The starting design is a 93-residue helical minibinder that lies against its target, a HEPN domain protein from the Patescibacteria group, mainly through its second and third helices.

Starting design: GADEADLREIVDLYREYPPELKEPMKPFLAYQAESRLEDAGADEDEARAVIERLENADDATFEASLRELVRFARRYGISSGEDFLRDAREIPR

Target: MTEKETRGAVKYWEITAKRDYDTMLGLFKIKRYPESLFFGHIVLEKTLKGLVVQETGEQAPFTHDLIRLAKLTKISLNKNELDLLKTISAFNIRARYPEQKLKLYKICTEKYTKDKLEKITKLYKSLCQNQKQ

A model of the two together, with the target as the first chain:
Amino acid sequence: MTEKETRGAVKYWEITAKRDYDTMLGLFKIKRYPESLFFGHIVLEKTLKGLVVQETGEQAPFTHDLIRLAKLTKISLNKNELDLLKTISAFNIRARYPEQKLKLYKICTEKYTKDKLEKITKLYKSLCQNQKQ
Amino acid sequence: GADEADLREIVDLYREYPPELKEPMKPFLAYQAESRLEDAGADEDEARAVIERLENADDATFEASLRELVRFARRYGISSGEDFLRDAREIPR
């Protein structure tokens, strides 16, 4: 991609991640806890995709794999940040079977969700500091 | 029930929803479509373009963008009901 195309793609990922971050917070406010955490996954995915485009000068791969995306950014993540990415990958909602989906919904209490959203927000903002302007 | 019945249901839900529920529908549908199109080996540039149009749709363009996505997905054997539009019905009211 050209430099102009790369900047445009990075900006697109940044803007849409911010929009989904606002949606994540809105879903928590209306007590939609599993859905809010799923949007936490989407926020981090879009943020990482923007950083991949910035690092490589190419479109981000067509994937939801947060660990793969993080590696492609070449940004150093600590153990807690990597563990968070593994945890929120479960909110990807690939559960096609009702019992797996029900189990996920049972653990998404207000307290659990708030704790995870705070960690997601911290990582999101930290990753945003790696965005070149 | 074919794709048309599922599509009309989703469009009707979108039109009835308040903004705080309309906004999550678009990225949620986009995410599910990306998963299915990735699994089917769809052309990434074409899939991305169709998905982005849906994700950025407004009230005037939502139905047309969704129809385009459903039509595109059918090229890869992906039905709307059991594959990705079903998940939009699970976004809470």
């Amino acid at each position: 991609m050209t430099e102009k195309e790369t900047r445009g793609a990075v900006k697109y990922w940044e803007i849409t991640a911010k929009r989904d971050y606002d949606t994540m917070l809105g879903l928590f406010k209306i007590k939609r806890y599993p859905e809010s955490l799923f949007f936490g996954h989407i926020v981090l995915e879009k943020t990482l995709k923007g950083l991949v485009v910035q690092e490589t000068g190419e479109q981000a791969p067509f994937t939801h794999d947060l660990i793969r995306l993080a590696k492609l950014t070449k940004i150093s993540l600590n153990k807690n940040e990597l563990d968070l990415l593994k945890t929120i990958s479960a909110f990807n909602i690939r559960a096609r079977y009702p019992e797996q989906k029900l189990k996920l919904y049972k653990i998404c209490t207000e307290k659990y969700t708030k704790d995870k959203l705070e960690k997601i927000t911290k990582l999101y903002k930290s990753l945003c500091q790696n965005q070149k302007q | 029930g074919a794709d048309e019945a599922d599509l009309r249901e989703i469009v009707d839900l979108y039109r009835e929803y308040p903004p705080e529920l309309k906004e999550p529908m678009k990225p949620f549908l986009a995410y599910q479509a990306e998963s299915r199109l990735e699994d089917a080996g769809a052309d990434e540039d074409e899939a991305r373009a169709v998905i982005e149009r849906l994700e950025n749709a407004d009230d005037a363009t939502f139905e047309a963008s969704l129809r385009e996505l459903v039509r595109f997905a059918r090229r890869y054997g992906i039905s709307s009901g059991e594959d990705f539009l079903r998940d939009a019905r699970e976004i809470p009211r």

On binder helix 2, P24, P27 and F28 cover a patch around target F38 and F39, while Y31 reaches toward target H41 and H64. Helices 2 and 3 together surround target F62, and the binder's tail lies by target R32.

Every structure and binding outcome here is computed, not measured. Each variant is made from the working design, the best so far, and its substitutions are carried forward only if predicted binding improves.

Problem. Binder E34 forms a salt bridge with target K49, touches F62 and H64, and hydrogen-bonds to the T63 backbone, but sits near the target's acidic E45. Would E34H disrupt binding?

Solution. No, it enhances predicted binding. H34 keeps the backbone bond and lies against target F62, T63 and H64. Relieving the repulsion from E45 probably outweighs losing the salt bridge. E34H enters the working design.

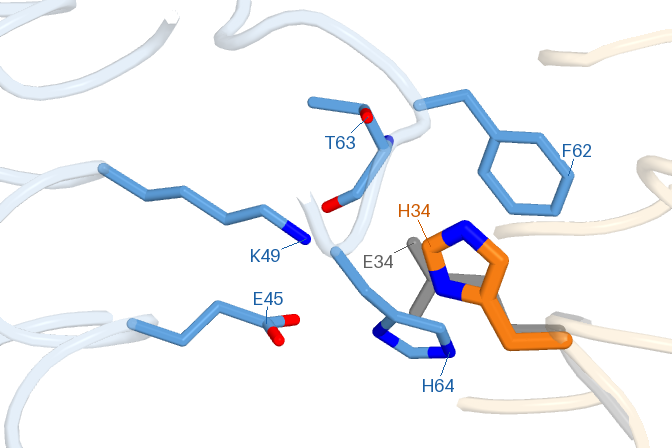
E34H, with the old side chain gray, the new one orange, and target E45, K49, F62, T63 and H64 blue. Throughout, dashed lines are the polar contacts of just the one model drawn; some don't hold up in repeat predictions, and the text doesn't count them.

Problem. Binder P24 rests on target T23, L27 and F39, while binder E20 and I91 have no steady partners. Does E20P/P24A/I91F favour or disfavour binding?

Solution. It is predicted to favour binding. Binder P20 and L21 now meet target I30, and A24 retains target L27 and F39. Binder F91 lies against target E35 and F39, its backbone bonding to R32. Wider nonpolar coverage may explain the gain, though no single substitution can be credited. All three are carried forward.

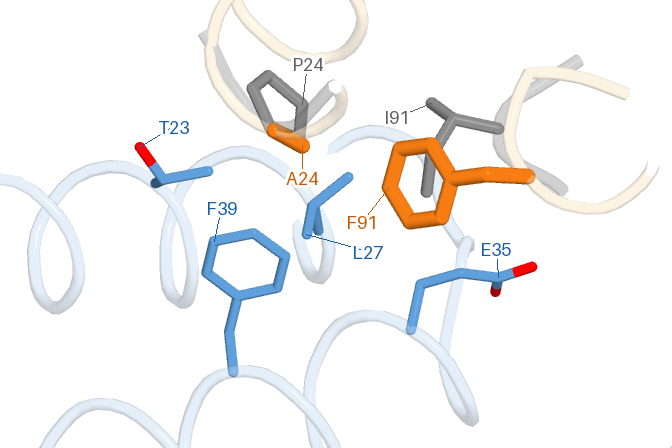
P24A and I91F beside target T23, L27, E35 and F39.

Problem. Binder Y31 nestles against target F38 and I42 and hydrogen-bonds to H41, N92 and, through its backbone, H64. Binder S35 also bonds to target H64, and R86 touches target R96. Would Y31H/S35Y/R86E bind any differently from the working design?

Solution. Yes, more weakly in the prediction. H31 keeps only packing against target I42 and H64, and E86 loses steady contact. Y35 reaches target H64, N92 and R94, bonding to N92, but perhaps cannot repay the lost Y31 bonds.

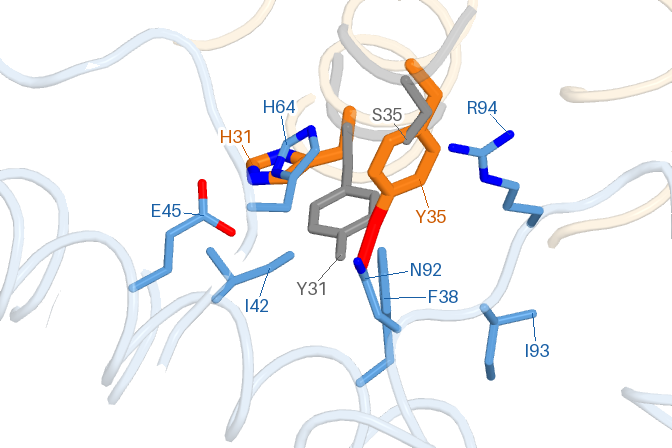
Y31H and S35Y among target F38, I42, H64, N92 and R94.

Problem. Binder E90 holds target K101 by a salt bridge and a backbone hydrogen bond. Is E90D likely to hurt the interaction?

Solution. No, the predicted interaction stays about the same. The shorter aspartate only grazes K101, which suggests that this pairing contributes little. The working design keeps E90.

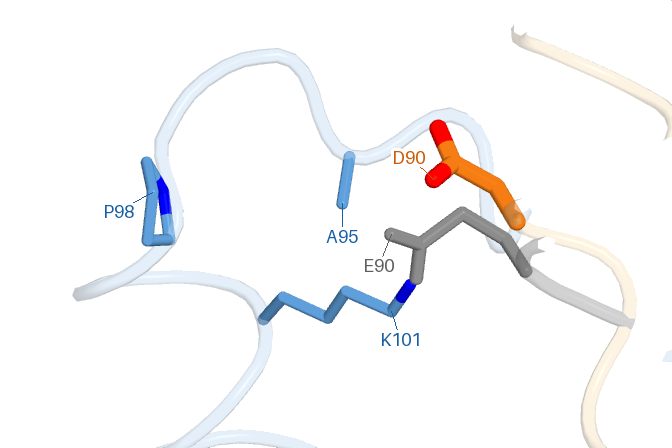
E90D near target A95, P98 and K101.

Problem. Binder Q32 bonds to the backbone of target I93, E38 leans on target F62, and binder R93 brushes target R32. Does the Q32Y/E38K/R93E variant still hold on as well as before?

Solution. No, it is predicted to hold on less well. Y32 meets target F38 and bonds to the N92 backbone, K38 adds a bond to the target F62 backbone, and E93 remains marginal. These contacts do not explain the decline.

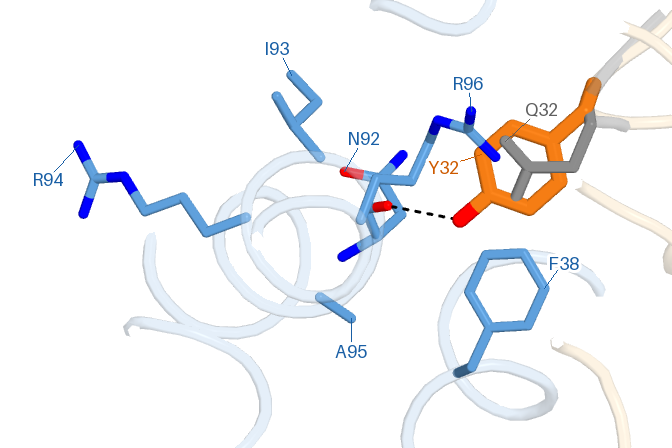
Q32Y with target F38, N92, I93 and R94.

Problem. Binder L21 touches target I30, P27 sits against target D20 and F39, and A47 meets target F62. Is binding preserved, improved or reduced following L21V/P27L/A47V?

Solution. Predicted binding is greatly reduced, and the binder cannot be reliably placed. Larger side chains at 27 and 47 may crowd close-fitting sites, but this variant cannot separate the three effects.

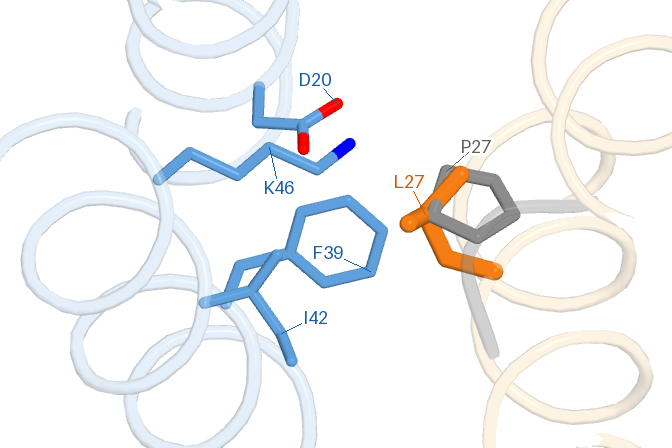
P27L with target D20, F39, I42 and K46.

Problem. Binder A24 touches target L27 and F39, Y31 bonds to target H41, H64 and N92, and N56 bonds to target Y12 and R19. Would A24E/Y31L/N56V disrupt binding?

Solution. Yes, modelled binding is severely disrupted, with no trustworthy arrangement to inspect. Plausibly, a charge is unwelcome on the nonpolar patch, and leucine and valine cannot replace the side-chain hydrogen bonds.

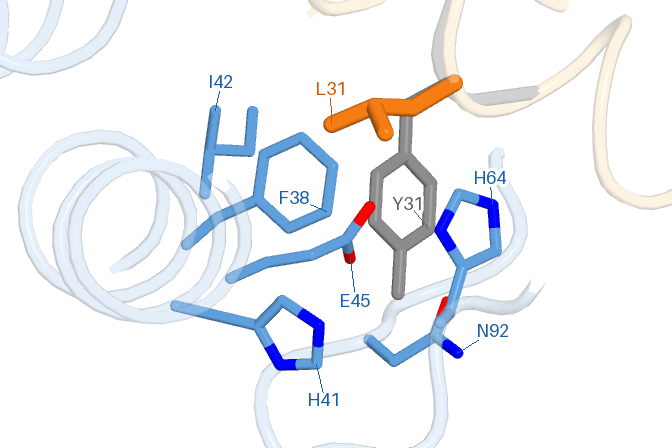
Y31L, laid onto the working design's pose, with target F38, H41, H64 and N92.

Problem. The ring of binder Y31 lies among target F38, I42 and H64, its hydroxyl bonding to H41 and N92. Does Y31E alone favour or disfavour binding?

Solution. It strongly disfavours predicted binding. E31 retains target F38 and the N92 bond, but loses H41, I42 and H64 and brings negative charge near target E45. The site appears to need a neutral ring with a polar tip.

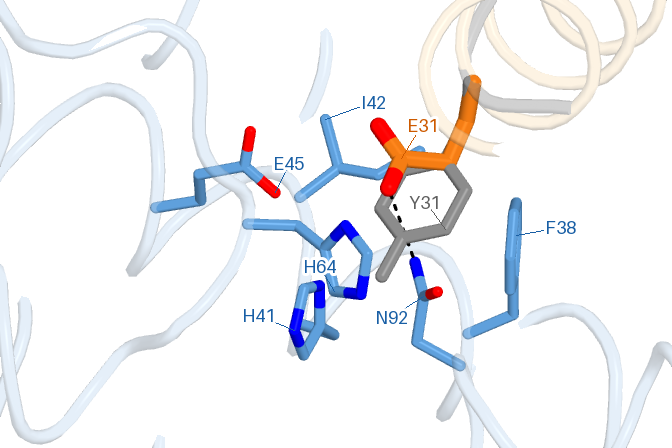
Y31E among target F38, H41, I42, E45, H64 and N92.

Problem. Binder A47 sets its methyl group against target F62. Would A47W leave the binder binding any differently?

Solution. Yes, far more weakly by prediction. W47 makes no steady target contact, and binder P27 loses target D20. Tryptophan probably cannot fit where alanine does, so the larger side chain yields less contact.

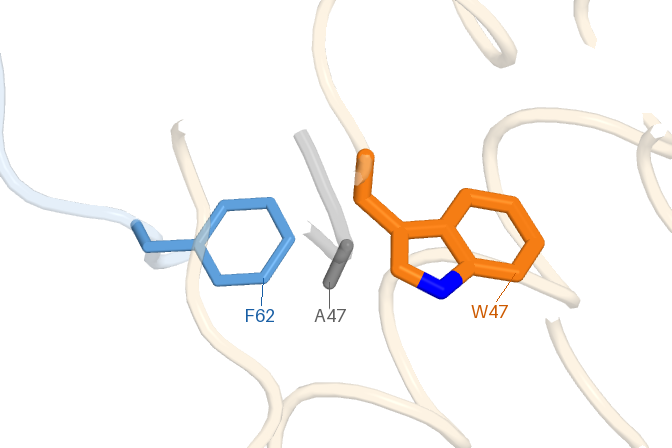
A47W beside target F62.

Problem. Binder E23 only skims target T23. Is E23L likely to hurt the interaction?

Solution. No, the computed interaction is about the same. L23 also just skims T23, so this position seems too peripheral for the change in chemistry to matter. E23 stays.

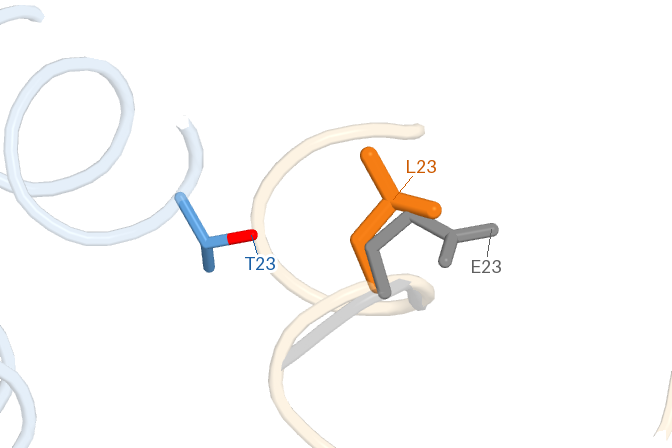
E23L beside target T23.

Problem. Binder P27 contacts target D20 and F39, A47 contacts target F62, and E90 pairs with target K101. Does P27A/A47L/E90D still hold the target as well as before?

Solution. No, its predicted hold is much poorer. A27 touches target F38 and F39, L47 keeps target F62, and D90 scarcely reaches target K101. Binder F28 loses target F38, and Y31 loses its bonds to target H41 and H64. Since E90D alone is tolerated, the substitutions at 27 or 47 likely unsettle helix 2.

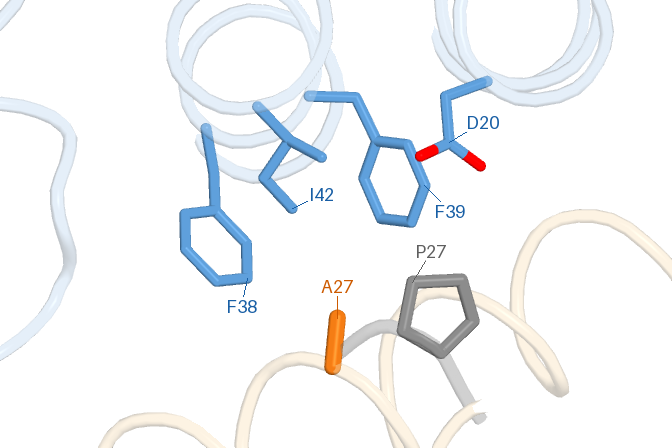
P27A with target D20, F38, F39 and I42.

Problem. Binder A24 rests on target L27 and F39, E52 touches target Y12, and N56 bonds to target Y12 and R19. Is binding preserved, improved or reduced following A24I/E52S/N56R?

Solution. Sharply reduced, in the prediction. I24 adds target T23, but binder L21 loses target I30. S52 hardly reaches target Y12, and R56 touches it with neither of asparagine's hydrogen bonds. Those lost bonds, or bulk at 24, could be responsible.

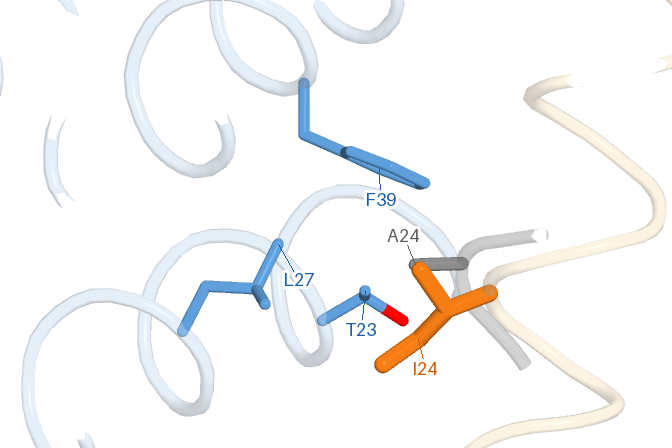
A24I with target T23, L27 and F39.

Problem. Binder E55 forms a salt bridge with target K46 while lying near the target's acidic D20. Would E55N disrupt binding?

Solution. Yes, predicted binding weakens. N55 bonds through its backbone to target R19, but the bridge is gone and binder I51 loses target F62. Unlike at position 34, the attraction here seems worth more than the neighbouring repulsion costs.

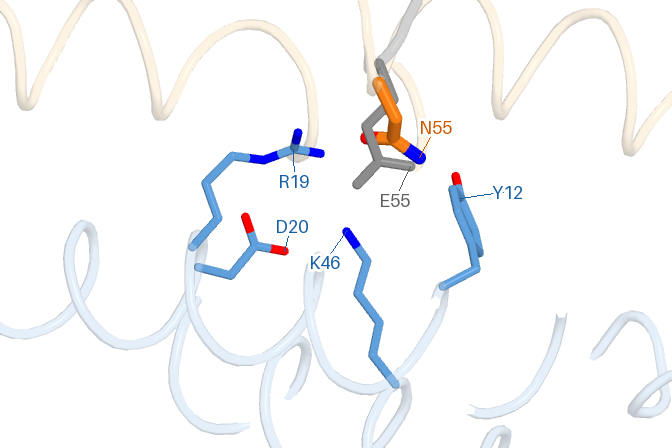
E55N among target Y12, R19, D20 and K46.

Problem. The compact ring of binder P27 lies against target D20 and F39. Does P27F favour or disfavour binding?

Solution. It heavily disfavours computed binding. F27 keeps both partners and adds target I42, yet binder E55 loses its bridge to target K46, and H34 trades its bond to target T63 for one to H64. The bulky ring probably displaces surrounding contacts.

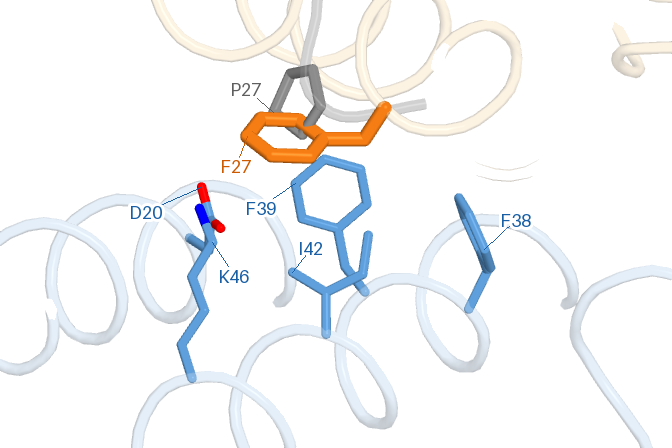
P27F with target D20, F38, F39, I42 and K46.

Problem. Binder L21 leans on target I30. Would L21V alone bind any differently from the working design?

Solution. No, essentially no differently as modelled, although V21 only brushes I30. This contact looks dispensable, which points to P27L, A47V or both as the trouble in L21V/P27L/A47V. L21 is retained.

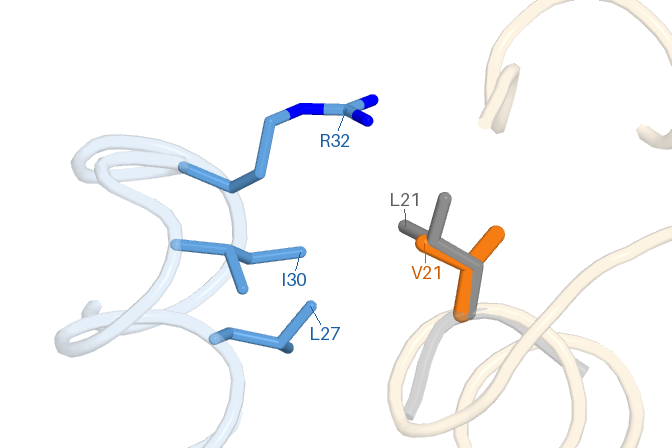
L21V near target L27, I30 and R32.

Problem. Binder E23 grazes target T23, A24 touches target L27 and F39, and F28 lies against target F38. Is E23D/A24E/F28S likely to hurt the interaction?

Solution. Yes, it is expected to hurt badly, and no dependable complex emerges. Adding a charge and removing an aromatic ring probably spoil the match to this nonpolar patch, though their shares are unknown.

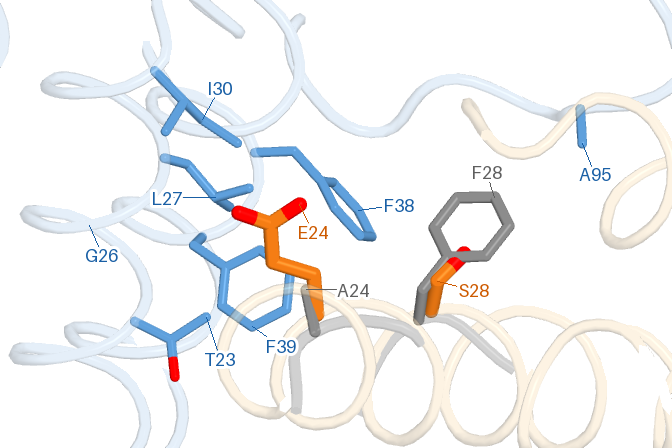
A24E and F28S, laid onto the working design's pose, with target T23, L27, F38 and F39.

Problem. Binder P27 touches both the aromatic F39 and the acidic D20 of the target. Does the P27K variant hold on as well as before?

Solution. No, far less well by prediction. K27 forms a salt bridge with target D20 and touches F39 and I42, but approaches the target's positive R19 and K46. Binder H34 loses target T63, and Y31 its bond to target H64. Repulsion may contribute, but since neutral phenylalanine also fares badly, losing proline's compact shape is a likely common cause.

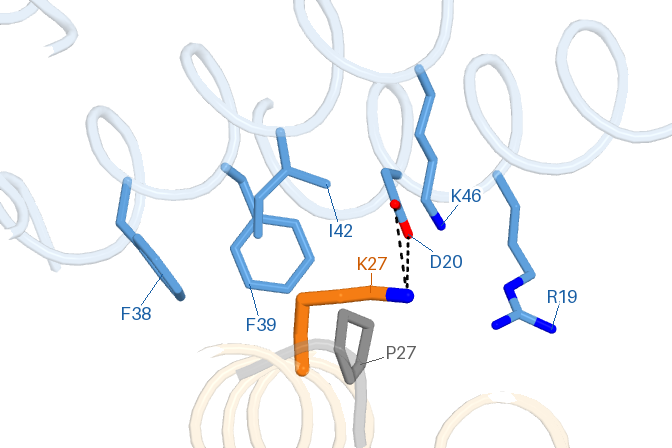
P27K among target R19, D20, F39, I42 and K46.

Problem. Binder A24 meets target L27 and F39, H34 lines target F62 through H64 and bonds to the T63 backbone, and F91 contacts target R32, E35 and F39. Is binding preserved, improved or reduced following A24H/H34L/F91W?

Solution. Predicted binding is drastically reduced, leaving the binder's placement uncertain. Crowding at 24 or 91 and the loss of a polar side chain at 34 are all possible causes.

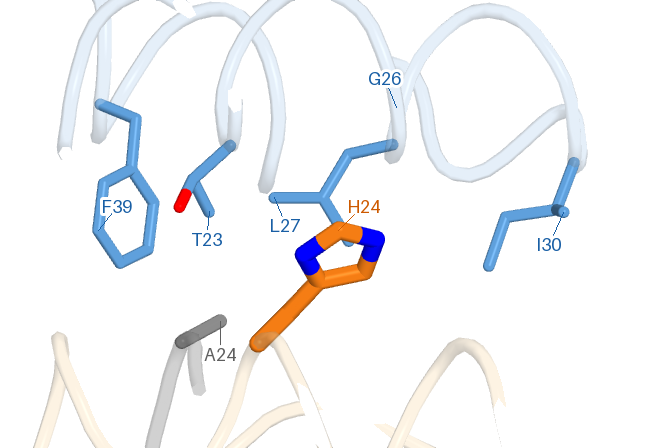
A24H with target T23, G26, L27, I30 and F39.

The best design overall is E20P/P24A/E34H/I91F, which has a confidently modelled interface and is predicted to bind better than the start.

Final design: GADEADLREIVDLYREYPPPLKEAMKPFLAYQAHSRLEDAGADEDEARAVIERLENADDATFEASLRELVRFARRYGISSGEDFLRDAREFPR

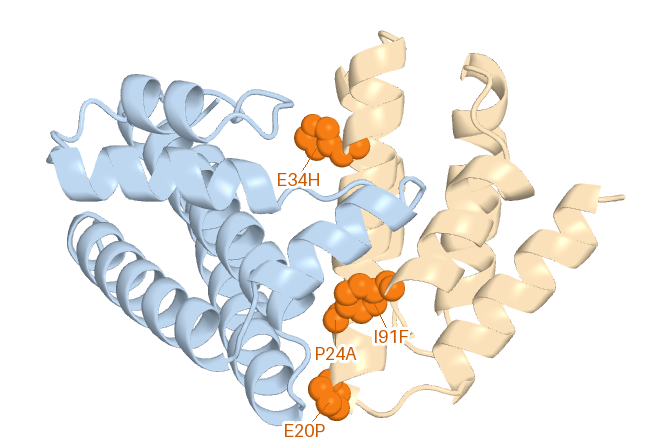
The whole final complex, with the target pale blue, the binder pale orange and the side chains that differ from the start as orange spheres.

What, then, does this target want from a binder? The predictions favour a tyrosine at binder position 31, its ring against target F38 and I42 and its hydroxyl bonded to H41 and N92. They favour compact residues where the proteins appear to fit closely: proline at 27 against target D20 and F39, and alanine at 47 against target F62. Histidine is preferred to glutamate at 34, near target E45, whereas glutamate is worth keeping at 55, opposite target K46.

With less certainty, because these positions change only in groups, the predictions favour binder P20, A24, F28 and F91 over the target's nonpolar L27, I30, F38 and F39, and a hydrogen-bonding asparagine at 56 for target Y12 and R19. Binder positions 21, 23 and 90 tolerate the single substitutions tried.

The predictions argue against bulk at 27 and 47, and probably at 24, against negative charge near target E45, and against lysine at 27, beside target R19 and K46. A new contact or salt bridge is not expected to help if it dislodges the ones around it.